# An antibody Fv against a cytidine deaminase

The starting design is an antibody Fv modelled against a cytidine deaminase from the Terrabacteria group.

Target sequence: MKEKLTSLIKNSYAPYSNVHFACIVETKSGNFYSGVNVENASYGATICAERNAINSAICAGEREFSALYLMTDLDSIAYPCNLCKQTMLEFFDDKVLFNIMNTKGDMEVLSFKEVMTKIFSKGDLM

Starting design: VH: QVQLVQSGAEVKKPGASVKVSCKGSGYTSTVEMTHWVRQAPGQRLEWIGEILLQIGEIKYNQKFKGRVTLTVDISASTAYMELSSLRSEDTAVYYCARVYVIDDKLNMIWGQGTLVTVSS VL: DVVMTQSPLSLPVTPGEPASISCRSSQSLLNFSGISFLNWYLQKPGQSPQLLIYGVRNRFSGVPDRFSGSGSGTDFTLKISRVEAEDVGVYYCMQLTESPSTFGQGTKVEIK

Modelled complex:
């Protein structure tokens, strides 16, 4: 999974922040769907990697998820933002496992409930 | 040569309008945001608004609501800022700055500035 | 509006020595996606501003590596590791996270 994310993150479009994310979601049917962050000149139109990955699964007819894998090129672990959490609330149950990592070797494994308690840290995305 | 060139200095009376142009050249991009910023003598920079050239989407600083109009001529790569009902406190150097992306890299250029003087 | 406060407002420097400029915002600059849009500009005497740092820590193309940006949340710093004579001018921080975008007061850097 780390090799796939390391390759995928290179496709991130983040000229405005230079902060890159890659995400892979695993569905209960055993399929995998990918996403990267895609920034916009109007910053509010930016779509995060997690939402792109989830939307790709939905476009393929999936509705049920088992795992999410998230990688960033920041020096610290970066947790999903509130918009991504709101998207996850529509589709995820409490059995979904989160594998959150960076390109520097840091990694955490969290339940969905644990992710929902994390505050979006100011320093984690610098 | 990549350039952002503004129209020349203007002297106006209170109550008049001014329209400053901002023309880009020497680069090609499909997504270009133009910011307008002013600087009164001895003061900090002040953001006026922004316009996305290709679709004309605008945000205004509410301080200037009703007095500022931003427009574009996309074929000429030119943005315009019109400020109406001028007052003496509108005396400033007006800058345009353009943000665009080439090869997934951020680029930014500033115009040379346009002095607008408002005096009776 | 988000208020940006710079410190110091005047910074006399000796060439070859380090310099540091602080910028504090009245509220967090993290947007909905967790990204902070905080830029640093240099306005040399008689010139338009020029971009130095974008997105807190990213050096703009052609900017020497003696310039670095750091910070998070409400507190941000521009550092010059070894000041050169060409670095004189007024430095501004600017937040672009919240509309309207706002600038700090400026920090005048000059050779003493």
């Amino acid at each position: 999974m780390k090799e796939k994310l390391t390759s995928l993150i290179k496709n991130s479009y983040a000229p405005y922040s230079n902060v890159h994310f890659a995400c892979i979601v695993e569905t209960k049917s055993g399929n995998f769907y990918s996403g990267v962050n895609v920034e916009n000149a109007s910053y509010g139109a930016t779509i995060c990697a997690e939402r792109n990955a989830i939307n790709s699964a939905i476009c393929a007819g999936e509705r049920e998820f088992s795992a999410l894998y998230l990688m960033t090129d920041l020096d610290s672990i970066a947790y999903p933002c509130n918009l991504c959490k709101q998207t996850m609330l529509e589709f995820f149950d409490d059995k979904v496992l989160f594998n959150i990592m960076n390109t520097k070797g840091d990694m955490e494994v969290l339940s969905f409930k644990e992710v929902m308690t994390k505050i979006f840290s100011k320093g984690d995305l610098m | 040569q990549v350039q952002l060139v503004q129209s020349g200095a203007e002297v106006k009376k209170p109550g008049a309008s001014v329209k400053v142009s901002c023309k880009g050249s020497g680069y090609t991009s499909t997504v270009e945001m133009t910011h307008w910023v002013r600087q009164a003598p001895g003061q900090r920079l002040e953001w006026i608004g922004e316009i996305l050239l290709q679709i004309g989407e605008i945000k205004y600083n509410q301080k200037f609501k009703g007095r500022v109009t931003l427009t574009v001529d996309i074929s000429a790569s030119t943005a315009y800022m019109e400020l109406s009902s001028l007052r003496s406190e509108d005396t400033a150097v007006y800058y345009c700055a353009r943000v665009y992306v080439i090869d997934d890299k951020l680029n930014m250029i500033w115009g040379q500035g346009t002095l607008v003087t408002v005096s009776s | 509006d988000v208020v940006m406060t710079q410190s110091p407002l005047s910074l006399p420097v000796t060439p070859g020595e380090p310099a540091s400029i602080s910028c504090r915002s009245s509220q967090s600059l993290l947007n909905f996606s967790g990204i902070s849009f905080l830029n640093w500009y240099l306005q040399k005497p008689g010139q338009s501003p020029q971009l130095l740092i974008y997105g807190v820590r990213n050096r703009f193309s052609g900017v020497p590596d003696r310039f670095s940006g750091s910070g998070s949340g409400t507190d941000f710093t521009l550092k010059i590791s070894r000041v050169e004579a060409e670095d004189v001018g007024v430095y501004y921080c600017m937040q672009l996270t919240e509309s309207p975008s706002t600038f700090g007061q400026g920090t005048k850097v000059e050779i003493k």

Numbering is sequential along each chain, and antibody residues are marked heavy or light.

The Fv gathers around the target loop running from Y13 to V19. In CDR-H3, heavy V101 lies against target Y13, P15 and Y16, heavy D104 against Y13, and heavy L106 against Y16. In CDR-L1, light I35 meets target S17 and V19, light F37 spans Y16, S17 and Y43, and light F32 reaches G44 and L83. Light Y54 also touches target Y16, while light N58 hydrogen-bonds to N18 and the S17 backbone.

Each effect reflects how a predicted interface is rated, so structures and outcomes alike are computed, not measured. Every variant is built on the incumbent, the best design so far, and compared with it.

## The heavy loops and CDR-L1

What happens with heavy V31->K in CDR-H1 and heavy D104->N in CDR-H3?

Predicted binding is greatly reduced, and the starting design stays. Heavy V31 grazes target Y16 and A41, and heavy D104 rests against target Y13. The variant cannot be placed reliably, so there are no new contacts to inspect. Both mutations make the Fv more positive, which may be unfavorable here, but their effects cannot be separated.

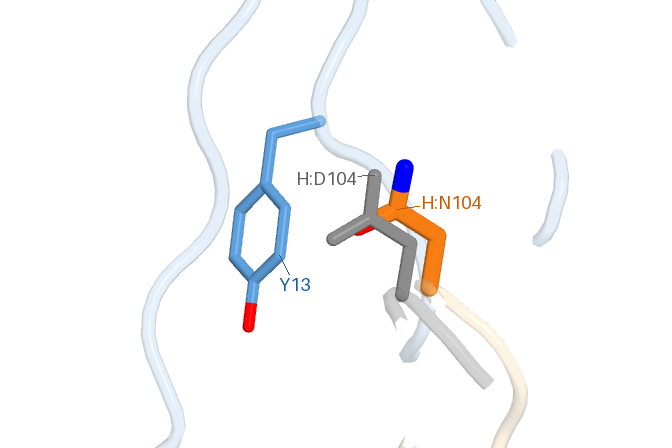
Heavy D104->N beside target Y13, with the old side chain gray, the new one orange and the target blue. Here and below, any dashes link polar atoms that lie close in one sampled model; only those that persist from model to model count as bonds in the text.

How does the design respond to light L29->V and light N31->F, both in CDR-L1?

It ranks better, and this variant becomes the incumbent. Light position 29 makes no lasting contact with either side chain. Light N31 only brushes target Y43, whereas the phenylalanine settles against it, plausibly because one aromatic ring offers a broad surface to another. Nearby, light F32 loses target G44, and light S33 gains hydrogen bonds to the backbone of target Y79 and C81. The loop seems to reseat itself, and either mutation could contribute.

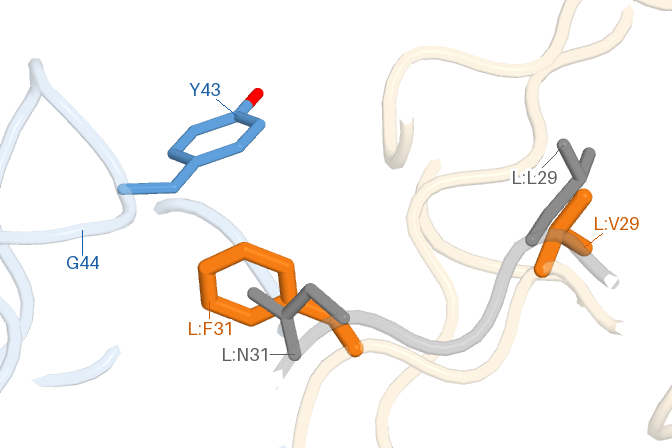
Light N31->F and light L29->V, with target Y43 and G44.

What follows from heavy I58->T in CDR-H2 together with light F31->N?

Predicted binding is reduced, so neither is kept. Heavy position 58 has no steady contact before or after. Restoring the asparagine gives up target Y43, and light S33 loses its backbone hydrogen bonds. Gains between heavy M33 and target A41, light F32 and target G44, and light Y54 and target Y16 do not compensate. Since light V29 is still present, it appears to be light F31 that supports the hydrogen-bonded arrangement.

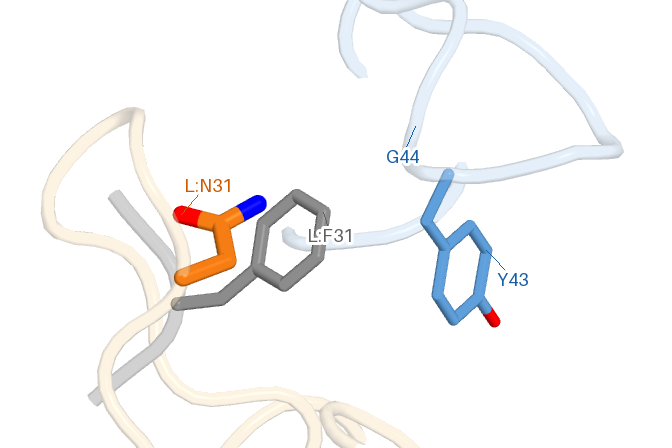
Light F31->N near target Y43 and G44.

Where does a variant with heavy M33->K in CDR-H1 and light F32->H rank?

It ranks better, and both mutations carry forward. Heavy M33 skims target A41 and S42, while the lysine hydrogen-bonds to the A41 backbone, a natural role for an amine that can donate to a carbonyl. Heavy L52 also comes against target A41. At light position 32, the smaller, more polar histidine trades target T46 and L83 for C81. The new hydrogen bond is an attractive explanation, although neither mutation is tested alone.

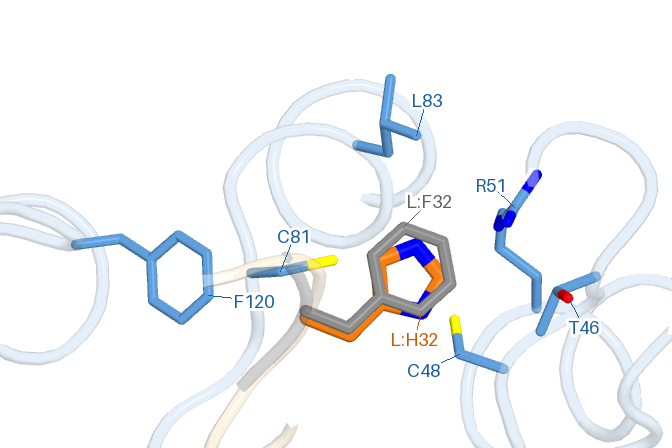
Light F32->H among target T46, C48, C81 and L83.

What is the effect of pairing light F31->N with light F37->L?

The variant ranks far worse and is discarded. In the incumbent, light F31 touches target Y43 and T46, and light F37 bridges target Y16, S17 and Y43. With both rings gone, no dependable binding arrangement emerges. Asparagine and leucine probably cover the target's tyrosines less well.

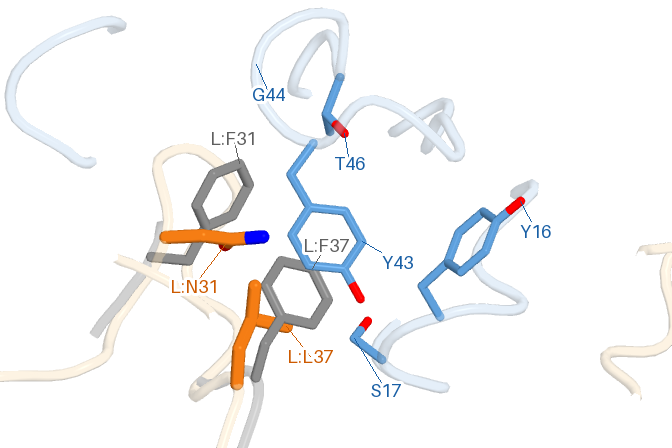
Light F37->L and light F31->N laid onto the earlier design's pose, with target Y16, S17, Y43 and T46.

## CDR-H1 and CDR-L3

What do heavy T34->D in CDR-H1 and light E98->Q in CDR-L3 do?

They improve predicted binding, giving a new incumbent. Neither position holds a steady target contact before or after, and the only contact change is that light L30 leaves target F120. The contacts therefore do not explain the gain. One mutation adds a negative charge and the other removes one, so an indirect effect on electrostatics or loop shape is possible.

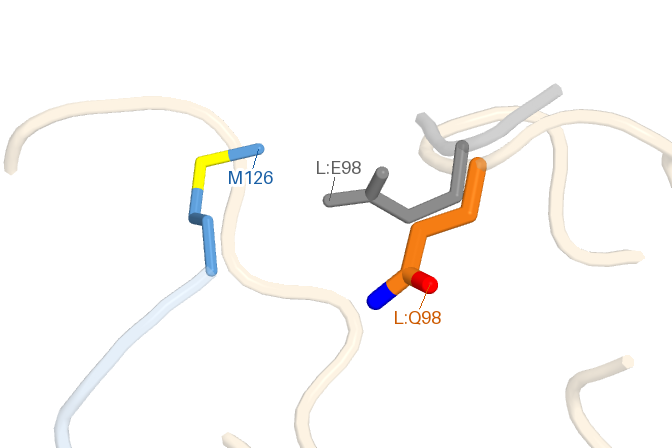
Light E98->Q, shown with target M126.

## CDR-L1 and its neighbors across the interface

How do light H32->W and light F37->M fare together?

Predicted binding is sharply reduced, and the incumbent stands. The tryptophan lies against target T46 and L83 in place of C81. The methionine keeps target Y16 and Y43 but loses S17, while heavy L52 picks up target S42. A flexible chain may be a poor substitute for a flat ring, though the bulk of tryptophan could also be responsible.

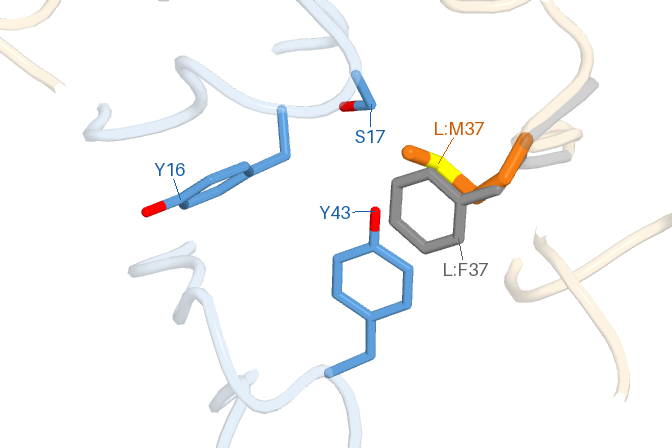
Light F37->M with target Y16, S17 and Y43.

What if CDR-L1 takes two valines, light F31->V and light S33->V?

The result ranks far worse and is dropped. Light position 31 leaves target Y43 for M126. Light S33 touches target F21 and hydrogen-bonds to the Y79 and C81 backbone, whereas its replacement contacts A78 and F120. Light H32 now meets target F21. Valine has neither a ring nor a hydroxyl, so the loop likely exchanges specific interactions for less useful nonpolar ones.

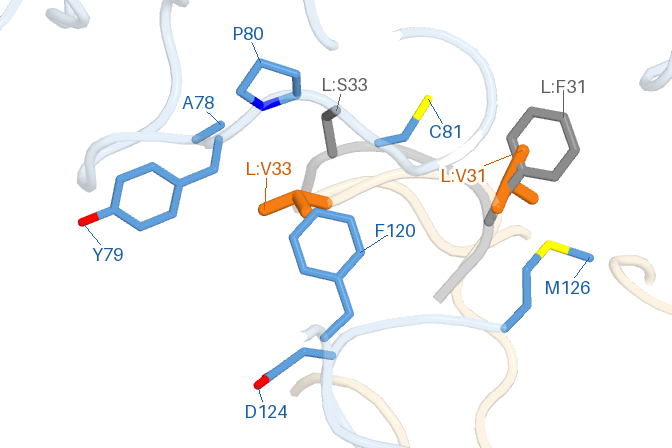
Light S33->V and light F31->V, with target A78, Y79, C81, F120 and M126.

What comes of two tryptophans, heavy K105->W in CDR-H3 and light S33->W?

A large reduction in predicted binding leaves the incumbent in place. Heavy K105 has only a glancing contact with target P15, while light S33 sits close against target F21 and the backbone of Y79 and C81. The variant has no trustworthy placement. A site that suits serine may lack room for an indole, but the heavy mutation could matter too.

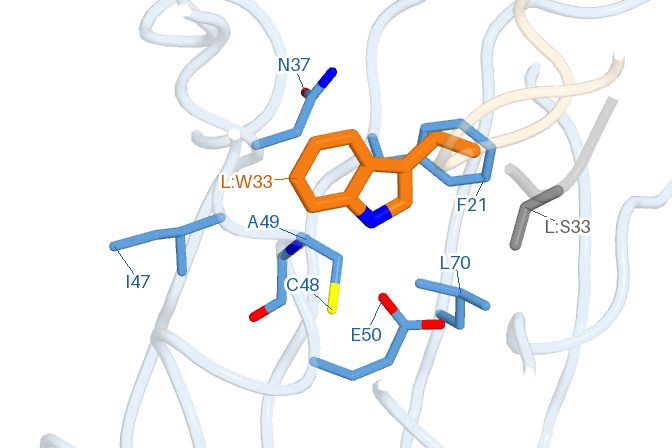
Light S33->W laid onto the earlier design's pose, with target F21, I47, C48, A49 and E50.

Where do light I35->H and light F37->I take the design?

It ranks far worse, and neither mutation is retained. Light I35 covers target S17 and V19, next to light F37 on Y16, S17 and Y43. After the swap, the Fv's position is uncertain. Polar histidine may suit target V19 poorly, and branched isoleucine probably cannot stand in for a ring beside the tyrosines.

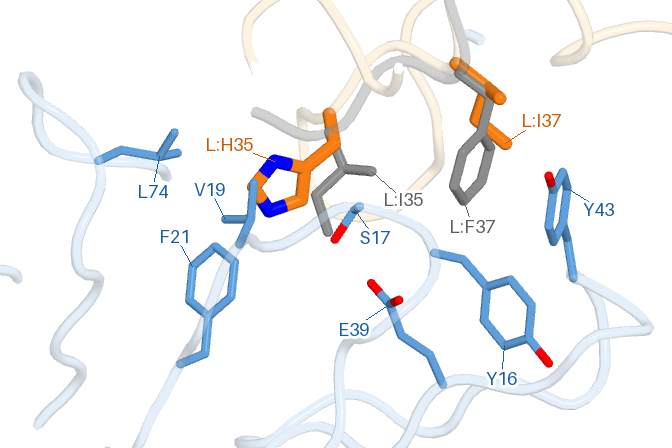
Light F37->I and light I35->H laid onto the earlier design's pose, with target Y16, S17, V19 and Y43.

How does heavy K33->I combined with light H32->F compare?

It ranks worse, so lysine and histidine stay. Isoleucine still touches target A41, but its side chain cannot make the lysine's hydrogen bond. Phenylalanine keeps target C81 and adds T46, C48 and L83. Broader contact is evidently no guarantee of a better rank. The polar pair is again preferred, though which member matters more is unresolved.

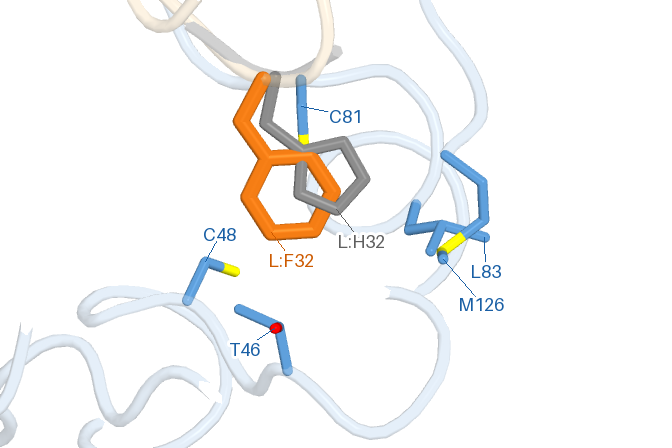
Light H32->F with target T46, C48, C81 and L83.

## CDR-L2 with CDR-L1 and CDR-H2

What results from light I35->L with light G55->Y in CDR-L2?

Predicted binding is much reduced, and the incumbent holds. Leucine preserves the contacts with target S17 and V19. Light G55 scarcely reaches target S17, while tyrosine presses on Y16 and S17, both of which light F37 loses. Light S33 also loses its bond to target C81, and heavy L52 gains target S42. The added ring plausibly crowds out light F37.

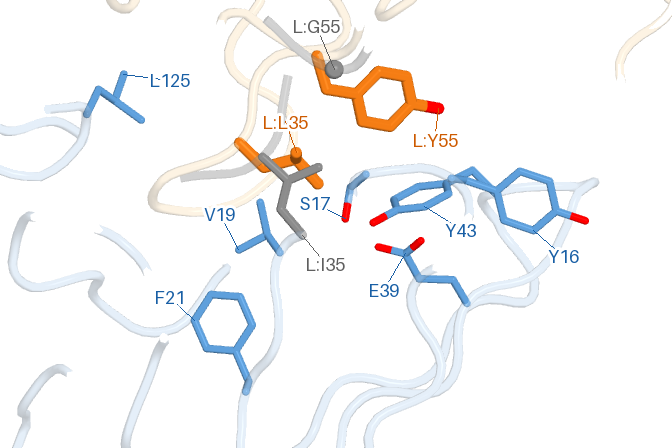
Light I35->L and light G55->Y, with target Y16, S17 and V19.

How do heavy L52->Y in CDR-H2 and light R57->P in CDR-L2 rank?

The pair ranks far worse and is set aside. Heavy L52 rests on target A41, and light R57 just reaches target L74. No reliable complex emerges for the variant. Tyrosine may be too large there, or proline may distort CDR-L2.

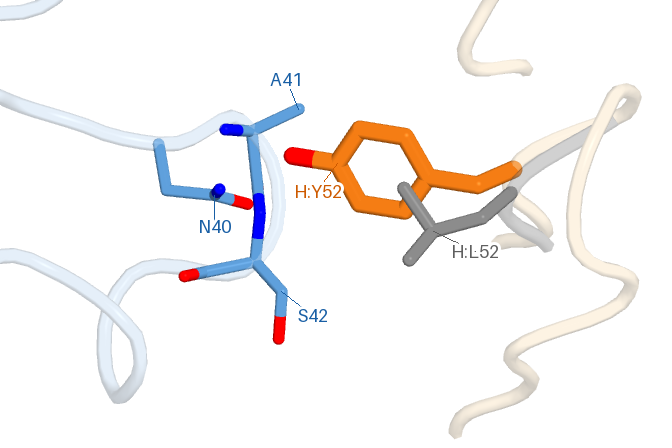
Heavy L52->Y laid onto the earlier design's pose, with target N40, A41 and S42.

What about light F37->T with light R57->K?

Predicted binding is strongly reduced, so the incumbent remains. The variant's contacts are too uncertain to read. Lysine keeps the charge of an arginine that only skims target L74, so losing the ring against target Y16, S17 and Y43 is the likelier cause.

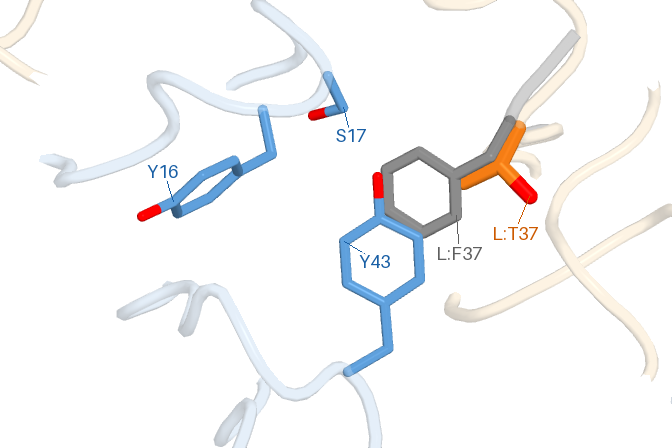
Light F37->T with target Y16, S17 and Y43.

## The whole interface

The best design ranks far better than the start and has a confidently predicted interface. It carries heavy M33->K and T34->D, with light L29->V, N31->F, F32->H and E98->Q.

Final design: VH: QVQLVQSGAEVKKPGASVKVSCKGSGYTSTVEKDHWVRQAPGQRLEWIGEILLQIGEIKYNQKFKGRVTLTVDISASTAYMELSSLRSEDTAVYYCARVYVIDDKLNMIWGQGTLVTVSS VL: DVVMTQSPLSLPVTPGEPASISCRSSQSVLFHSGISFLNWYLQKPGQSPQLLIYGVRNRFSGVPDRFSGSGSGTDFTLKISRVEAEDVGVYYCMQLTQSPSTFGQGTKVEIK

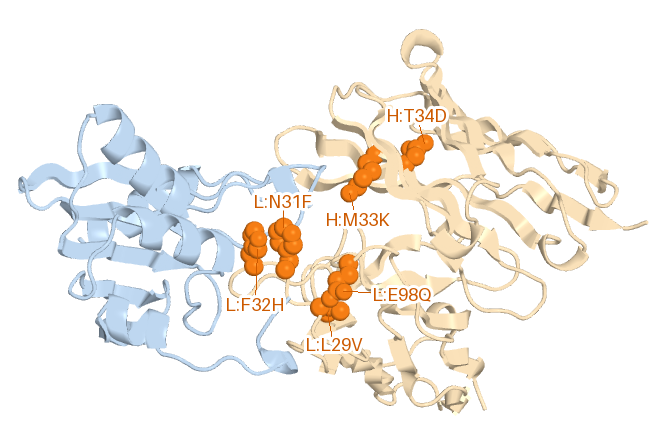
The final complex, with the target pale blue, the binder pale orange and side chains that differ from the start as orange spheres.

The predictions favor nonpolar cover for target Y16 and Y43: aromatic rings at light 31 and 37, supported by light Y54 and heavy V101 and L106. Aliphatic light I35 and heavy L52 cover target V19 and A41, and heavy D104 lies against target Y13.

They also favor polar side chains that reach the target backbone: a small serine at light 33 for Y79 and C81, lysine at heavy 33 for A41, and asparagine at light 58 for S17. Histidine at light 32 accompanies that lysine in the better designs.

They disfavor replacing either phenylalanine with a nonaromatic residue, and adding bulk at light 32, 33 or 55 or heavy 52. Because every mutation comes with a partner, these single-position preferences remain inferences.